How does a binder grip a surface made mostly of loops, rich in cysteine and glycine? Such a site offers exposed backbone that needs hydrogen-bond partners, and only scattered nonpolar side chains to lean on. Our target is a DUF6527 family protein from Betaproteobacteria, and our binder is a nanobody. All structures and changes in binding here come from computation, not measurement.

Target sequence: MLGRLLRVIADFFGFLTKPSGTREELEPAYTLRSFGDRASAAAAARQNGVAALVHSNGHGKWLLLRCPCGCNQQIALNLMQSHSPRWRVERGAGGSFSVHPSVDATSCGAHFWLRDGRVIWCQ

Starting nanobody: QVQLVESGGGLVQPGGSLRLSCAASGFLLRNRAISWVRQAPGEGFEWVSSIGPRGRTEDGDSAKGRFTTSRDDAKNTLYLQMSNLQPEDTGVYYCATGSPFEGVLRFESWGQGTQVTVSS

In silico complex, binder last:
Amino acid sequence: MLGRLLRVIADFFGFLTKPSGTREELEPAYTLRSFGDRASAAAAARQNGVAALVHSNGHGKWLLLRCPCGCNQQIALNLMQSHSPRWRVERGAGGSFSVHPSVDATSCGAHFWLRDGRVIWCQ
Amino acid sequence: QVQLVESGGGLVQPGGSLRLSCAASGFLLRNRAISWVRQAPGEGFEWVSSIGPRGRTEDGDSAKGRFTTSRDDAKNTLYLQMSNLQPEDTGVYYCATGSPFEGVLRFESWGQGTQVTVSS
Repeated sequence: MLGRLLRVIADFFGFLTKPSGTREELEPAYTLRSFGDRASAAAAARQNGVAALVHSNGHGKWLLLRCPCGCNQQIALNLMQSHSPRWRVERGAGGSFSVHPSVDATSCGAHFWLRDGRVIWCQ
Repeated sequence: QVQLVESGGGLVQPGGSLRLSCAASGFLLRNRAISWVRQAPGEGFEWVSSIGPRGRTEDGDSAKGRFTTSRDDAKNTLYLQMSNLQPEDTGVYYCATGSPFEGVLRFESWGQGTQVTVSS
């Protein structure tokens, strides 16, 4: 039938009603969660707002998070000193954290700092 | 203070062209994945296309070969160039922050839309 080639992606409408509804922050925030294996961390990091720290024997290995730009790719940051490039996670009060240096997500091009669990976009 | 404002819609004949604009304020388009989404009368929403921070675009089935998405970072404005428009393209067109994820779109902010009508 003519005019019926359109597909409906229903899930995003069951949540949002109108453009004038609740304003969302465009500066994503993350809560740090720790895991003993990468598979569990990767599953948790599928959720927006979760930064999943993988550790083994007290040593940080990976930090996994869903890209804050909205492209939905999973970012994996190496924390191991024996590999390059390497990031460091600095823990703060109340489960906050910061990451050094900035993150340049090569596939989508997002470039940002993580400070106290919040995203600060690089210029 | 995040705003997205669509413009450029109108009435066109089948086979015609339009360029839609989406002006953003309160954030930089180059930091976010942004999508065009449309809603035909009496229908649900359909994803049209997306553009990522590096400028890579992805097109939905309805847009392939006819619609081009681009961005002017200096003006913080997103564009949808539509060509060879058909009556099935009639609807309200929105720009929104986000991209499809496993068949699901998550939109954090979007505009009021601009009407496109394709009729003889």

Numbering runs sequentially along each chain rather than by an antibody scheme. Every change is made in the nanobody.

## Variant 1: A33V and L105Y

Ala33, in CDR1, makes a backbone hydrogen bond with the target's Cys69 and rests against Cys69, Gly70 and Cys71. Leu105, in CDR3, grazes the target's Ile9. Does the A33V/L105Y variant outperform the starting design at binding?

Prediction: No, it underperforms. No reliable binding pose emerges. Both changes add bulk, and this variant alone cannot tell us which is responsible. We keep the starting design.

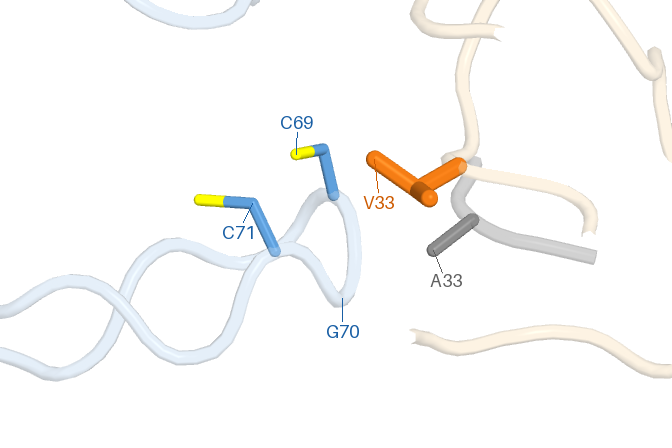
A33V beside the target's Cys69, Gly70 and Cys71, with the old side chain gray, the new one orange and target residues blue. In every panel, a dashed line is a polar contact in that particular model; some don't hold up in repeat predictions, and the text doesn't count them.

## Variant 2: A33V and G52N

Now A33V is paired with a change at Gly52, in CDR2, which only brushes the target's Cys108. True or false: this variant would outperform the starting design in binding.

Prediction: True, it would outperform it. Val33 keeps alanine's contacts, and Asn52 packs against Cys108. The pose shifts: Arg30 hydrogen-bonds to the target's Gln123, Arg32 to its Pro68 backbone, and Phe45 meets its Leu16, while Ser99 loses backbone hydrogen bonds to Gly70 and Asn72 on the target.

Modestly larger side chains may fill the space beside the cysteines better. Since valine is tolerated here, Tyr105 becomes the likelier problem in the previous variant. Both changes carry forward.

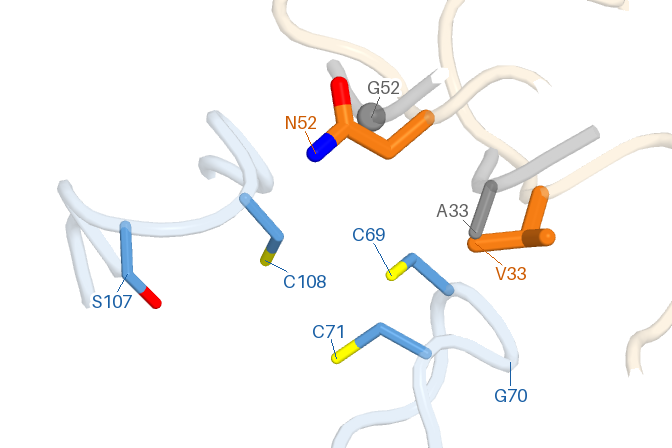
A33V and G52N with the target's Cys69 to Cys71, Ser107 and Cys108.

## Variant 3: R30W and F101D

Arg30, in CDR1, hydrogen-bonds to the target's Gln123, and Phe101, in CDR3, lies against its Arg66 and Asn72. How would you describe the impact of R30W with F101D on binding?

Prediction: Strongly negative, most likely. The variant finds no convincing pose. Aspartate might seem a natural partner for arginine, but it gives up the ring's broad packing surface, while tryptophan lacks arginine's flexible reach. Either could matter, and neither is kept.

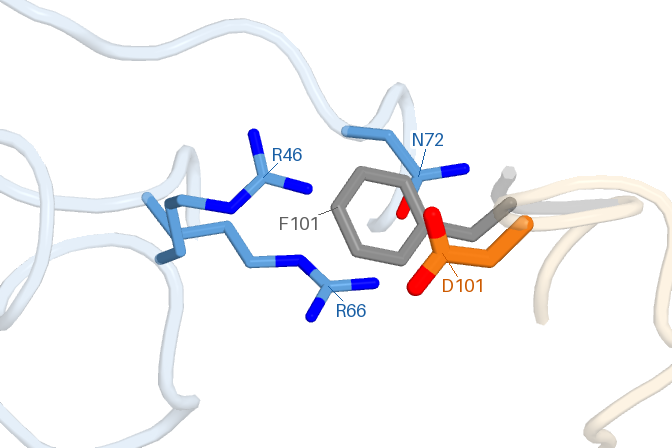
F101D near the target's Arg46, Arg66 and Asn72, with the variant laid onto the earlier design's pose.

## Variant 4: V33M and P53K

Val33 sits on the target's Cys69 to Cys71, and Pro53, in CDR2, touches its Cys69, Cys108 and Gly109. Does the V33M/P53K variant outperform the best design so far?

Prediction: No, it underperforms badly, with no dependable pose. Two compact residues become long and flexible, probably too long for a spot so close to the target's backbone. Both changes are dropped.

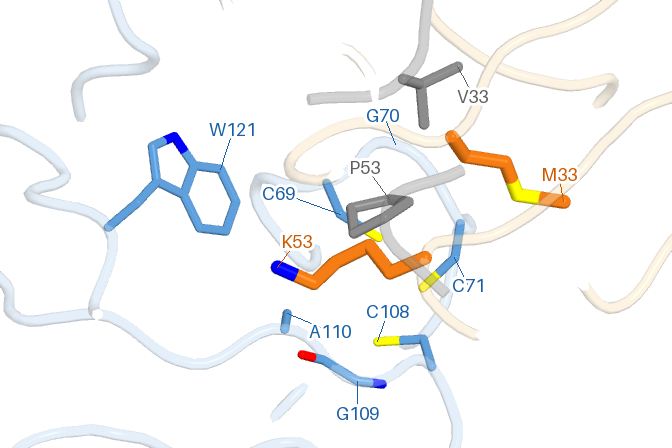
P53K and V33M among the target's Cys69 to Cys71, Cys108 to Ala110 and Trp121.

## Variant 5: P53K and L105K

Here Pro53 again gives up its place by the target's cysteines, and Leu105, now resting on the target's Leu16, also becomes lysine. True or false: this variant would bind better than the best design so far.

Prediction: False, it would underperform by a wide margin. Again no pose is credible. P53K is common to both setbacks, so we may suspect a charge forced into an uncharged patch, though it is never tested alone. We keep neither lysine.

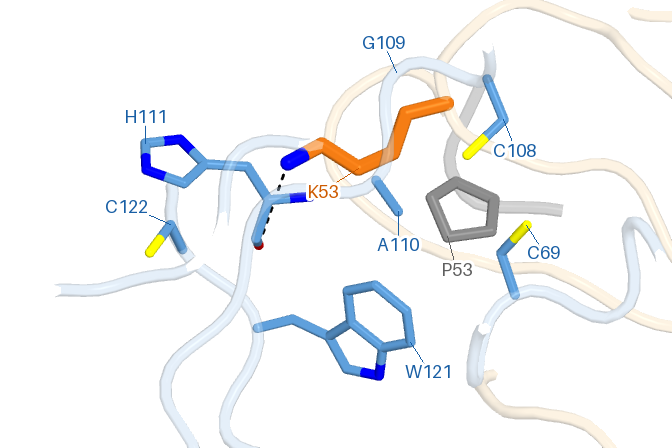
P53K with the target's Cys69, Cys108 to His111, Trp121 and Cys122.

## Variant 6: R32L and F101Q

Arg32, in CDR1, hydrogen-bonds to the backbone of the target's Leu26 and Pro68 and packs against Leu26 and Cys69. Phe101 lies on the target's Arg66 and Asn72. What impact would R32L with F101Q have on binding?

Prediction: Very negative, most likely. No trustworthy pose appears. Leucine's side chain cannot hydrogen-bond, and position 101 again loses its ring, so there are two plausible causes. Both changes are discarded.

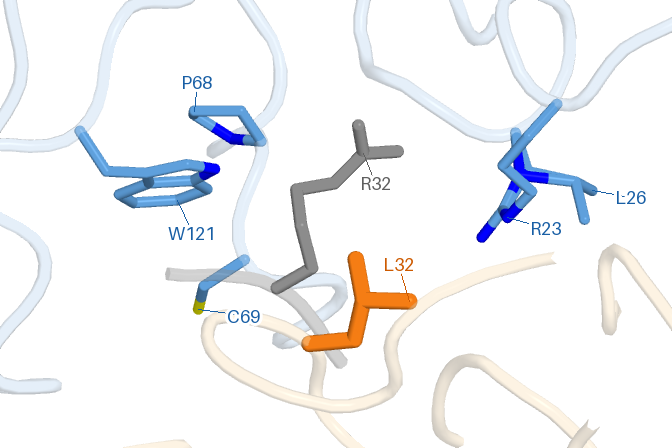
R32L near the target's Arg23, Leu26, Pro68, Cys69 and Trp121.

## Variant 7: R32L and R54Y

R32L, at the contact with the target's Leu26, Pro68 and Cys69, now joins a CDR2 change. Arg54 hydrogen-bonds to the target's Thr106 backbone, packs on Thr106 and Gly109, and pairs backbone to backbone with Cys108. Does the R32L/R54Y variant outperform the best design so far?

Prediction: No, it falls far behind, without a settled pose. Arginine is well suited to reaching exposed carbonyls, and removing two may leave the target's backbone short of partners. Neither change stays.

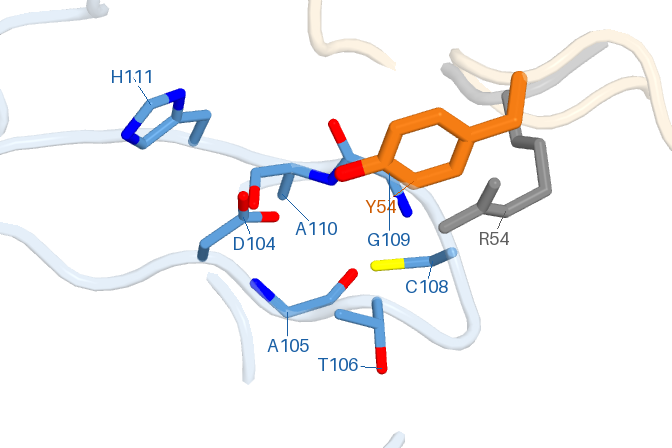
R54Y beside the target's Asp104 to Thr106 and Cys108 to His111, with the variant laid onto the earlier design's pose.

## Variant 8: R32Y and L105R

Arg32 still engages the target's Leu26, Pro68 and Cys69, and Leu105 its Leu16. True or false: the R32Y/L105R variant would outperform the best design so far in binding.

Prediction: True, it would outperform it. Tyr32 packs against the target's Leu26, Cys69 and Trp121 and hydrogen-bonds to Glu27 and Trp121. Arg105 hydrogen-bonds to the target's Leu26 backbone and lies against Asn48. As the pose shifts, Val2 leaves the target's Arg23, and Ser99 loses hydrogen bonds to Gly70 and Asn72.

Tyrosine offers packing and a polar tip together, which leucine cannot, and Arg105 may take over the old arginine's job at Leu26. Both changes carry forward and share the credit.

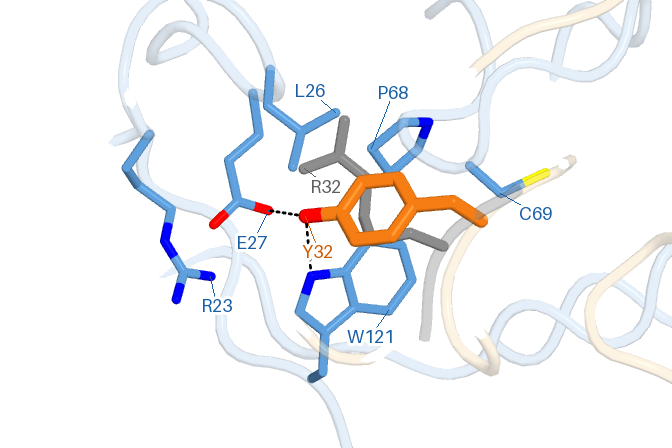
R32Y with the target's Arg23, Leu26, Glu27, Pro68, Cys69 and Trp121.

## Variant 9: Y32W and R54S

Tyr32 sits among the target's Leu26, Glu27, Cys69 and Trp121, while Arg54 holds its loop from Thr106 to Gly109. How would Y32W with R54S affect binding?

Prediction: Very much for the worse, most likely. No pose can be assigned with confidence. Tryptophan is bulkier and lacks tyrosine's hydroxyl, and serine is probably too short to stand in for arginine. Neither is retained.

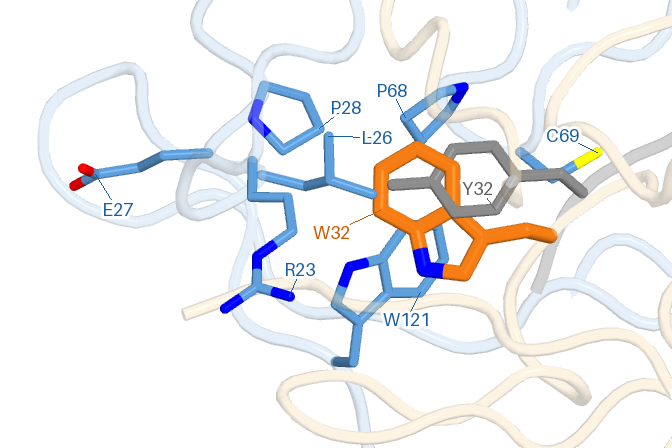
Y32W near the target's Arg23, Leu26 to Pro28, Pro68, Cys69 and Trp121.

## Variant 10: P100Y and G103Q

In CDR3, Pro100 has no persistent target contact, and Gly103 just skims the target's Arg66. Does the P100Y/G103Q variant outperform the best design so far?

Prediction: No, it underperforms greatly. Neither new residue finds a lasting partner. The pose moves, pulling Asn52 off the target's Cys108 and Pro53 off its Ala110. Proline and glycine have unusual backbone preferences, so they may be shaping the loop. Both remain in place.

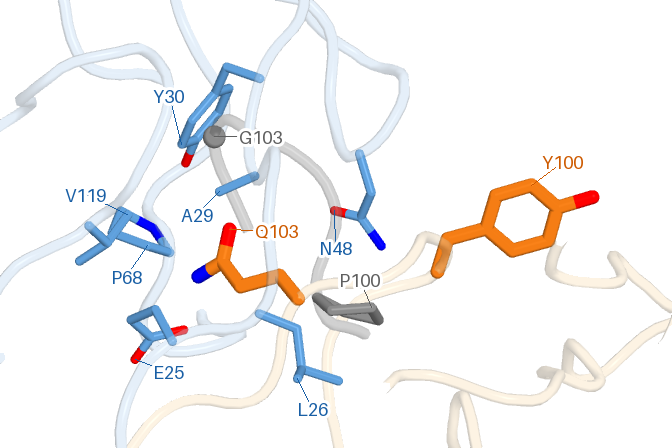
G103Q and P100Y with the target's Leu26, Tyr30, Asn48 and Pro68, the old binder laid onto the new pose.

## Variant 11: N31H and V104D

Asn31, in CDR1, leans on the target's Trp121, and Val104, in CDR3, lightly touches its Arg66. True or false: the N31H/V104D variant would bind better than the best design so far.

Prediction: True, it would come out ahead. His31 still packs on Trp121, and Asp104 grazes the target's Gln47 and Asn48. A ring may sit better against tryptophan, and aspartate may suit a polar edge, but the contacts do not clearly explain the gain. Both changes carry forward.

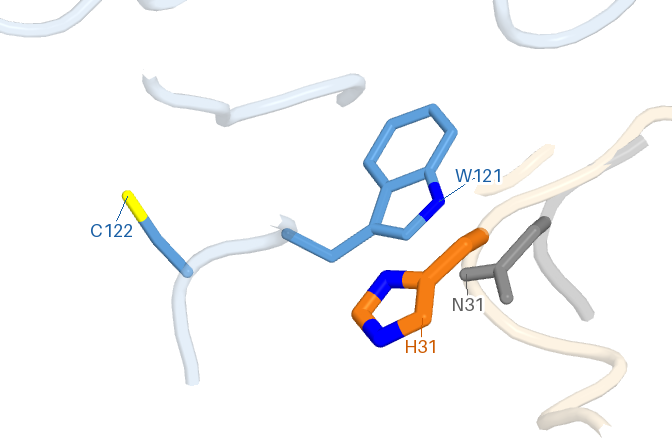
N31H beside the target's Trp121 and Cys122.

## Variant 12: D104E and E108G

Asp104 skims the target's Gln47 and Asn48, and the nanobody's Glu108, also in CDR3, skims the target's Pro19. How would you describe the impact of D104E with E108G on binding?

Prediction: Negligible, most likely. In a shifted pose, Glu104 brushes the target's Arg66 and Asn72, and Gly108 its Phe15. Framework residues Val2 and Phe45 gain contacts with the target's Gly21 and Phe12, to no net benefit. Both changed positions seem peripheral, and the best design so far stands.

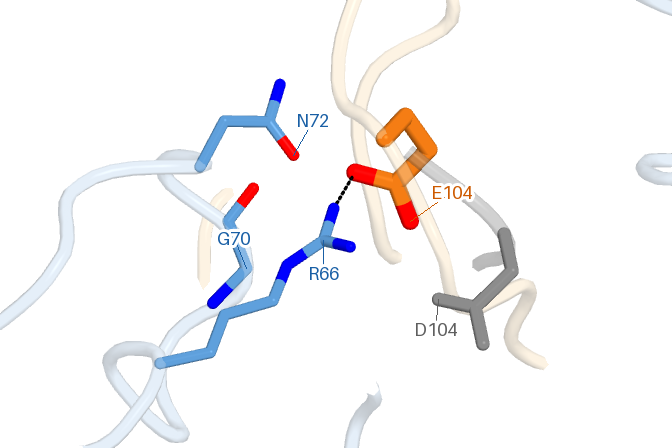
D104E near the target's Arg66, Gly70 and Asn72, with the old binder laid onto the new pose.

## Variant 13: Y32R and R105L

These changes restore two original residues. Tyr32 currently packs on the target's Leu26, Cys69 and Trp121, hydrogen-bonding to the last, and Arg105 rests on its Asn48. Does the Y32R/R105L variant outperform the best design so far?

Prediction: No, it underperforms by a long way. Arg32 bonds to the target's Leu26 backbone and touches Pro28 and Trp121, while Leu105 returns to Leu16. The pose shifts, and Ser99, Pro100 and Phe101 regain the target's Gly70, Asn72 and Arg66, respectively. Those contacts apparently cannot make up for losing Tyr32 and Arg105, so we keep that pair.

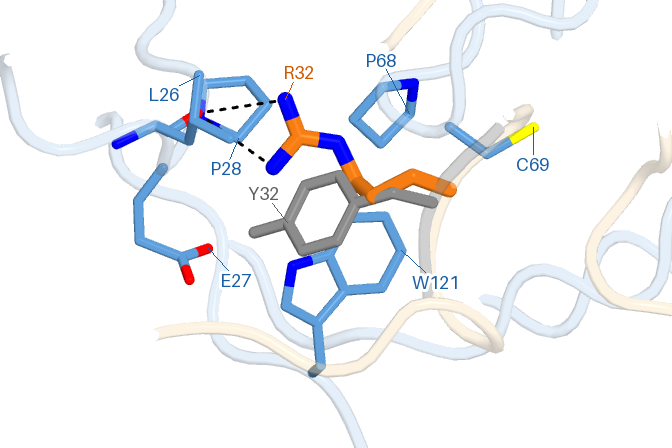
Y32R with the target's Leu26 to Pro28, Pro68, Cys69 and Trp121.

## Variant 14: P53Y and E102P

Pro53 nestles against the target's Cys69, Cys108 and Gly109, and Glu102, in CDR3, has only glancing contact with its Arg66 and Asn72. True or false: the P53Y/E102P variant would outperform the best design so far in binding.

Prediction: False, it would underperform severely. Tyr53 packs on the target's Gly109, Ala110 and Trp121, away from both cysteines, and Pro102 holds no steady contact. In the altered pose, Asn52 and Arg54 lose their packing on the target's Cys108 and Thr106. The large ring may pry CDR2 away, though Pro102 could also distort CDR3. Neither is kept.

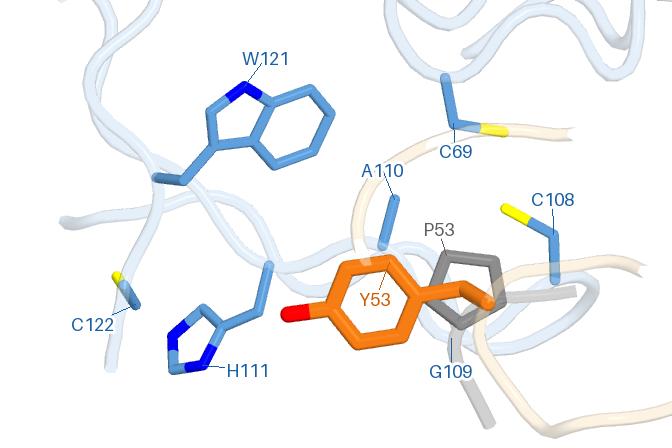
P53Y among the target's Cys69, Cys108 to His111, Trp121 and Cys122.

## Variant 15: R30D and Y32N

Arg30 hydrogen-bonds to the target's Gln123, and Tyr32 spans its Leu26, Cys69 and Trp121. What impact would R30D with Y32N have on binding?

Prediction: Strongly negative, most likely. No convincing pose remains. Aspartate reverses the charge near the end of the target's chain, and asparagine is probably too small to cover what tyrosine does. Both are set aside.

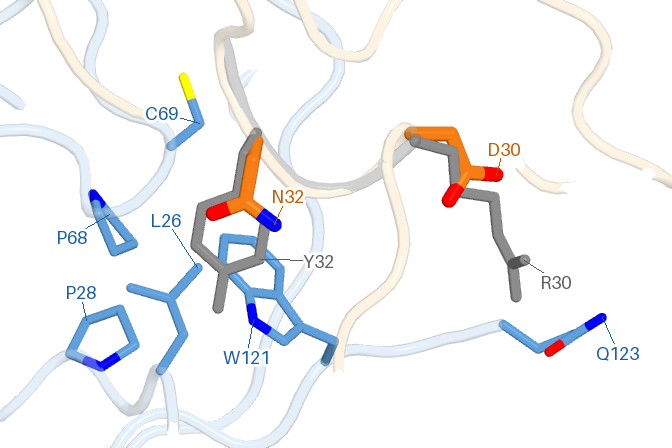
Y32N and R30D with the target's Leu26, Pro28, Pro68, Cys69, Trp121 and Gln123, the variant laid onto the earlier design's pose.

## What the target asks of a binder

The best design overall is variant 11, carrying N31H, R32Y, A33V, G52N, V104D and L105R. It is predicted to bind far better than the start, with moderate confidence in the modelled interface.

Final nanobody: QVQLVESGGGLVQPGGSLRLSCAASGFLLRHYVISWVRQAPGEGFEWVSSINPRGRTEDGDSAKGRFTTSRDDAKNTLYLQMSNLQPEDTGVYYCATGSPFEGDRRFESWGQGTQVTVSS

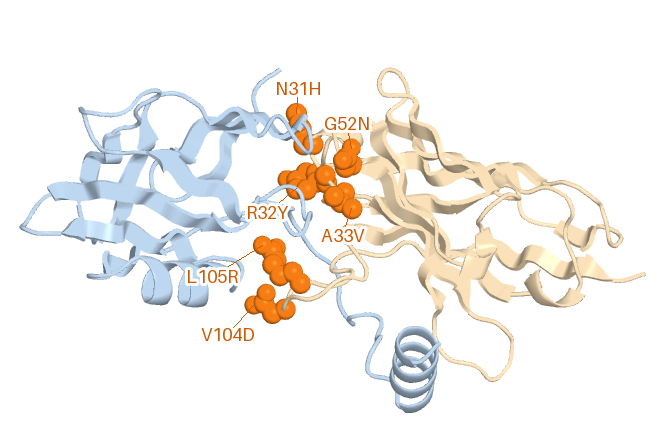
The final complex, with the target pale blue, the binder pale orange and side chains that differ from the start as orange spheres.

The predictions favor an interface carried by CDR1 and CDR2, although paired changes leave each position's share uncertain. Against the target's cysteine loops, they favor compact, uncharged residues at nanobody positions 33, 52 and 53: valine, asparagine and proline. Beside the target's Trp121, they favor histidine at 31 and a tyrosine at 32 that both packs and hydrogen-bonds. Long, hydrogen-bonding arginines suit positions 30 and 54, reaching the target's Gln123 and Thr106 backbone, and Arg105 accompanies Tyr32 well. At the edge, position 104 appears to accept either acidic residue, while the framework's Val2, Phe45 and Trp110 add packing.

The predictions disfavor variants that put long or bulky side chains at 53, remove Arg30 or Arg54, or place leucine, asparagine or tryptophan at 32. They also counsel against replacing Phe101 with a polar residue, or casually swapping prolines and glycines within CDR3, even where these hardly meet the target.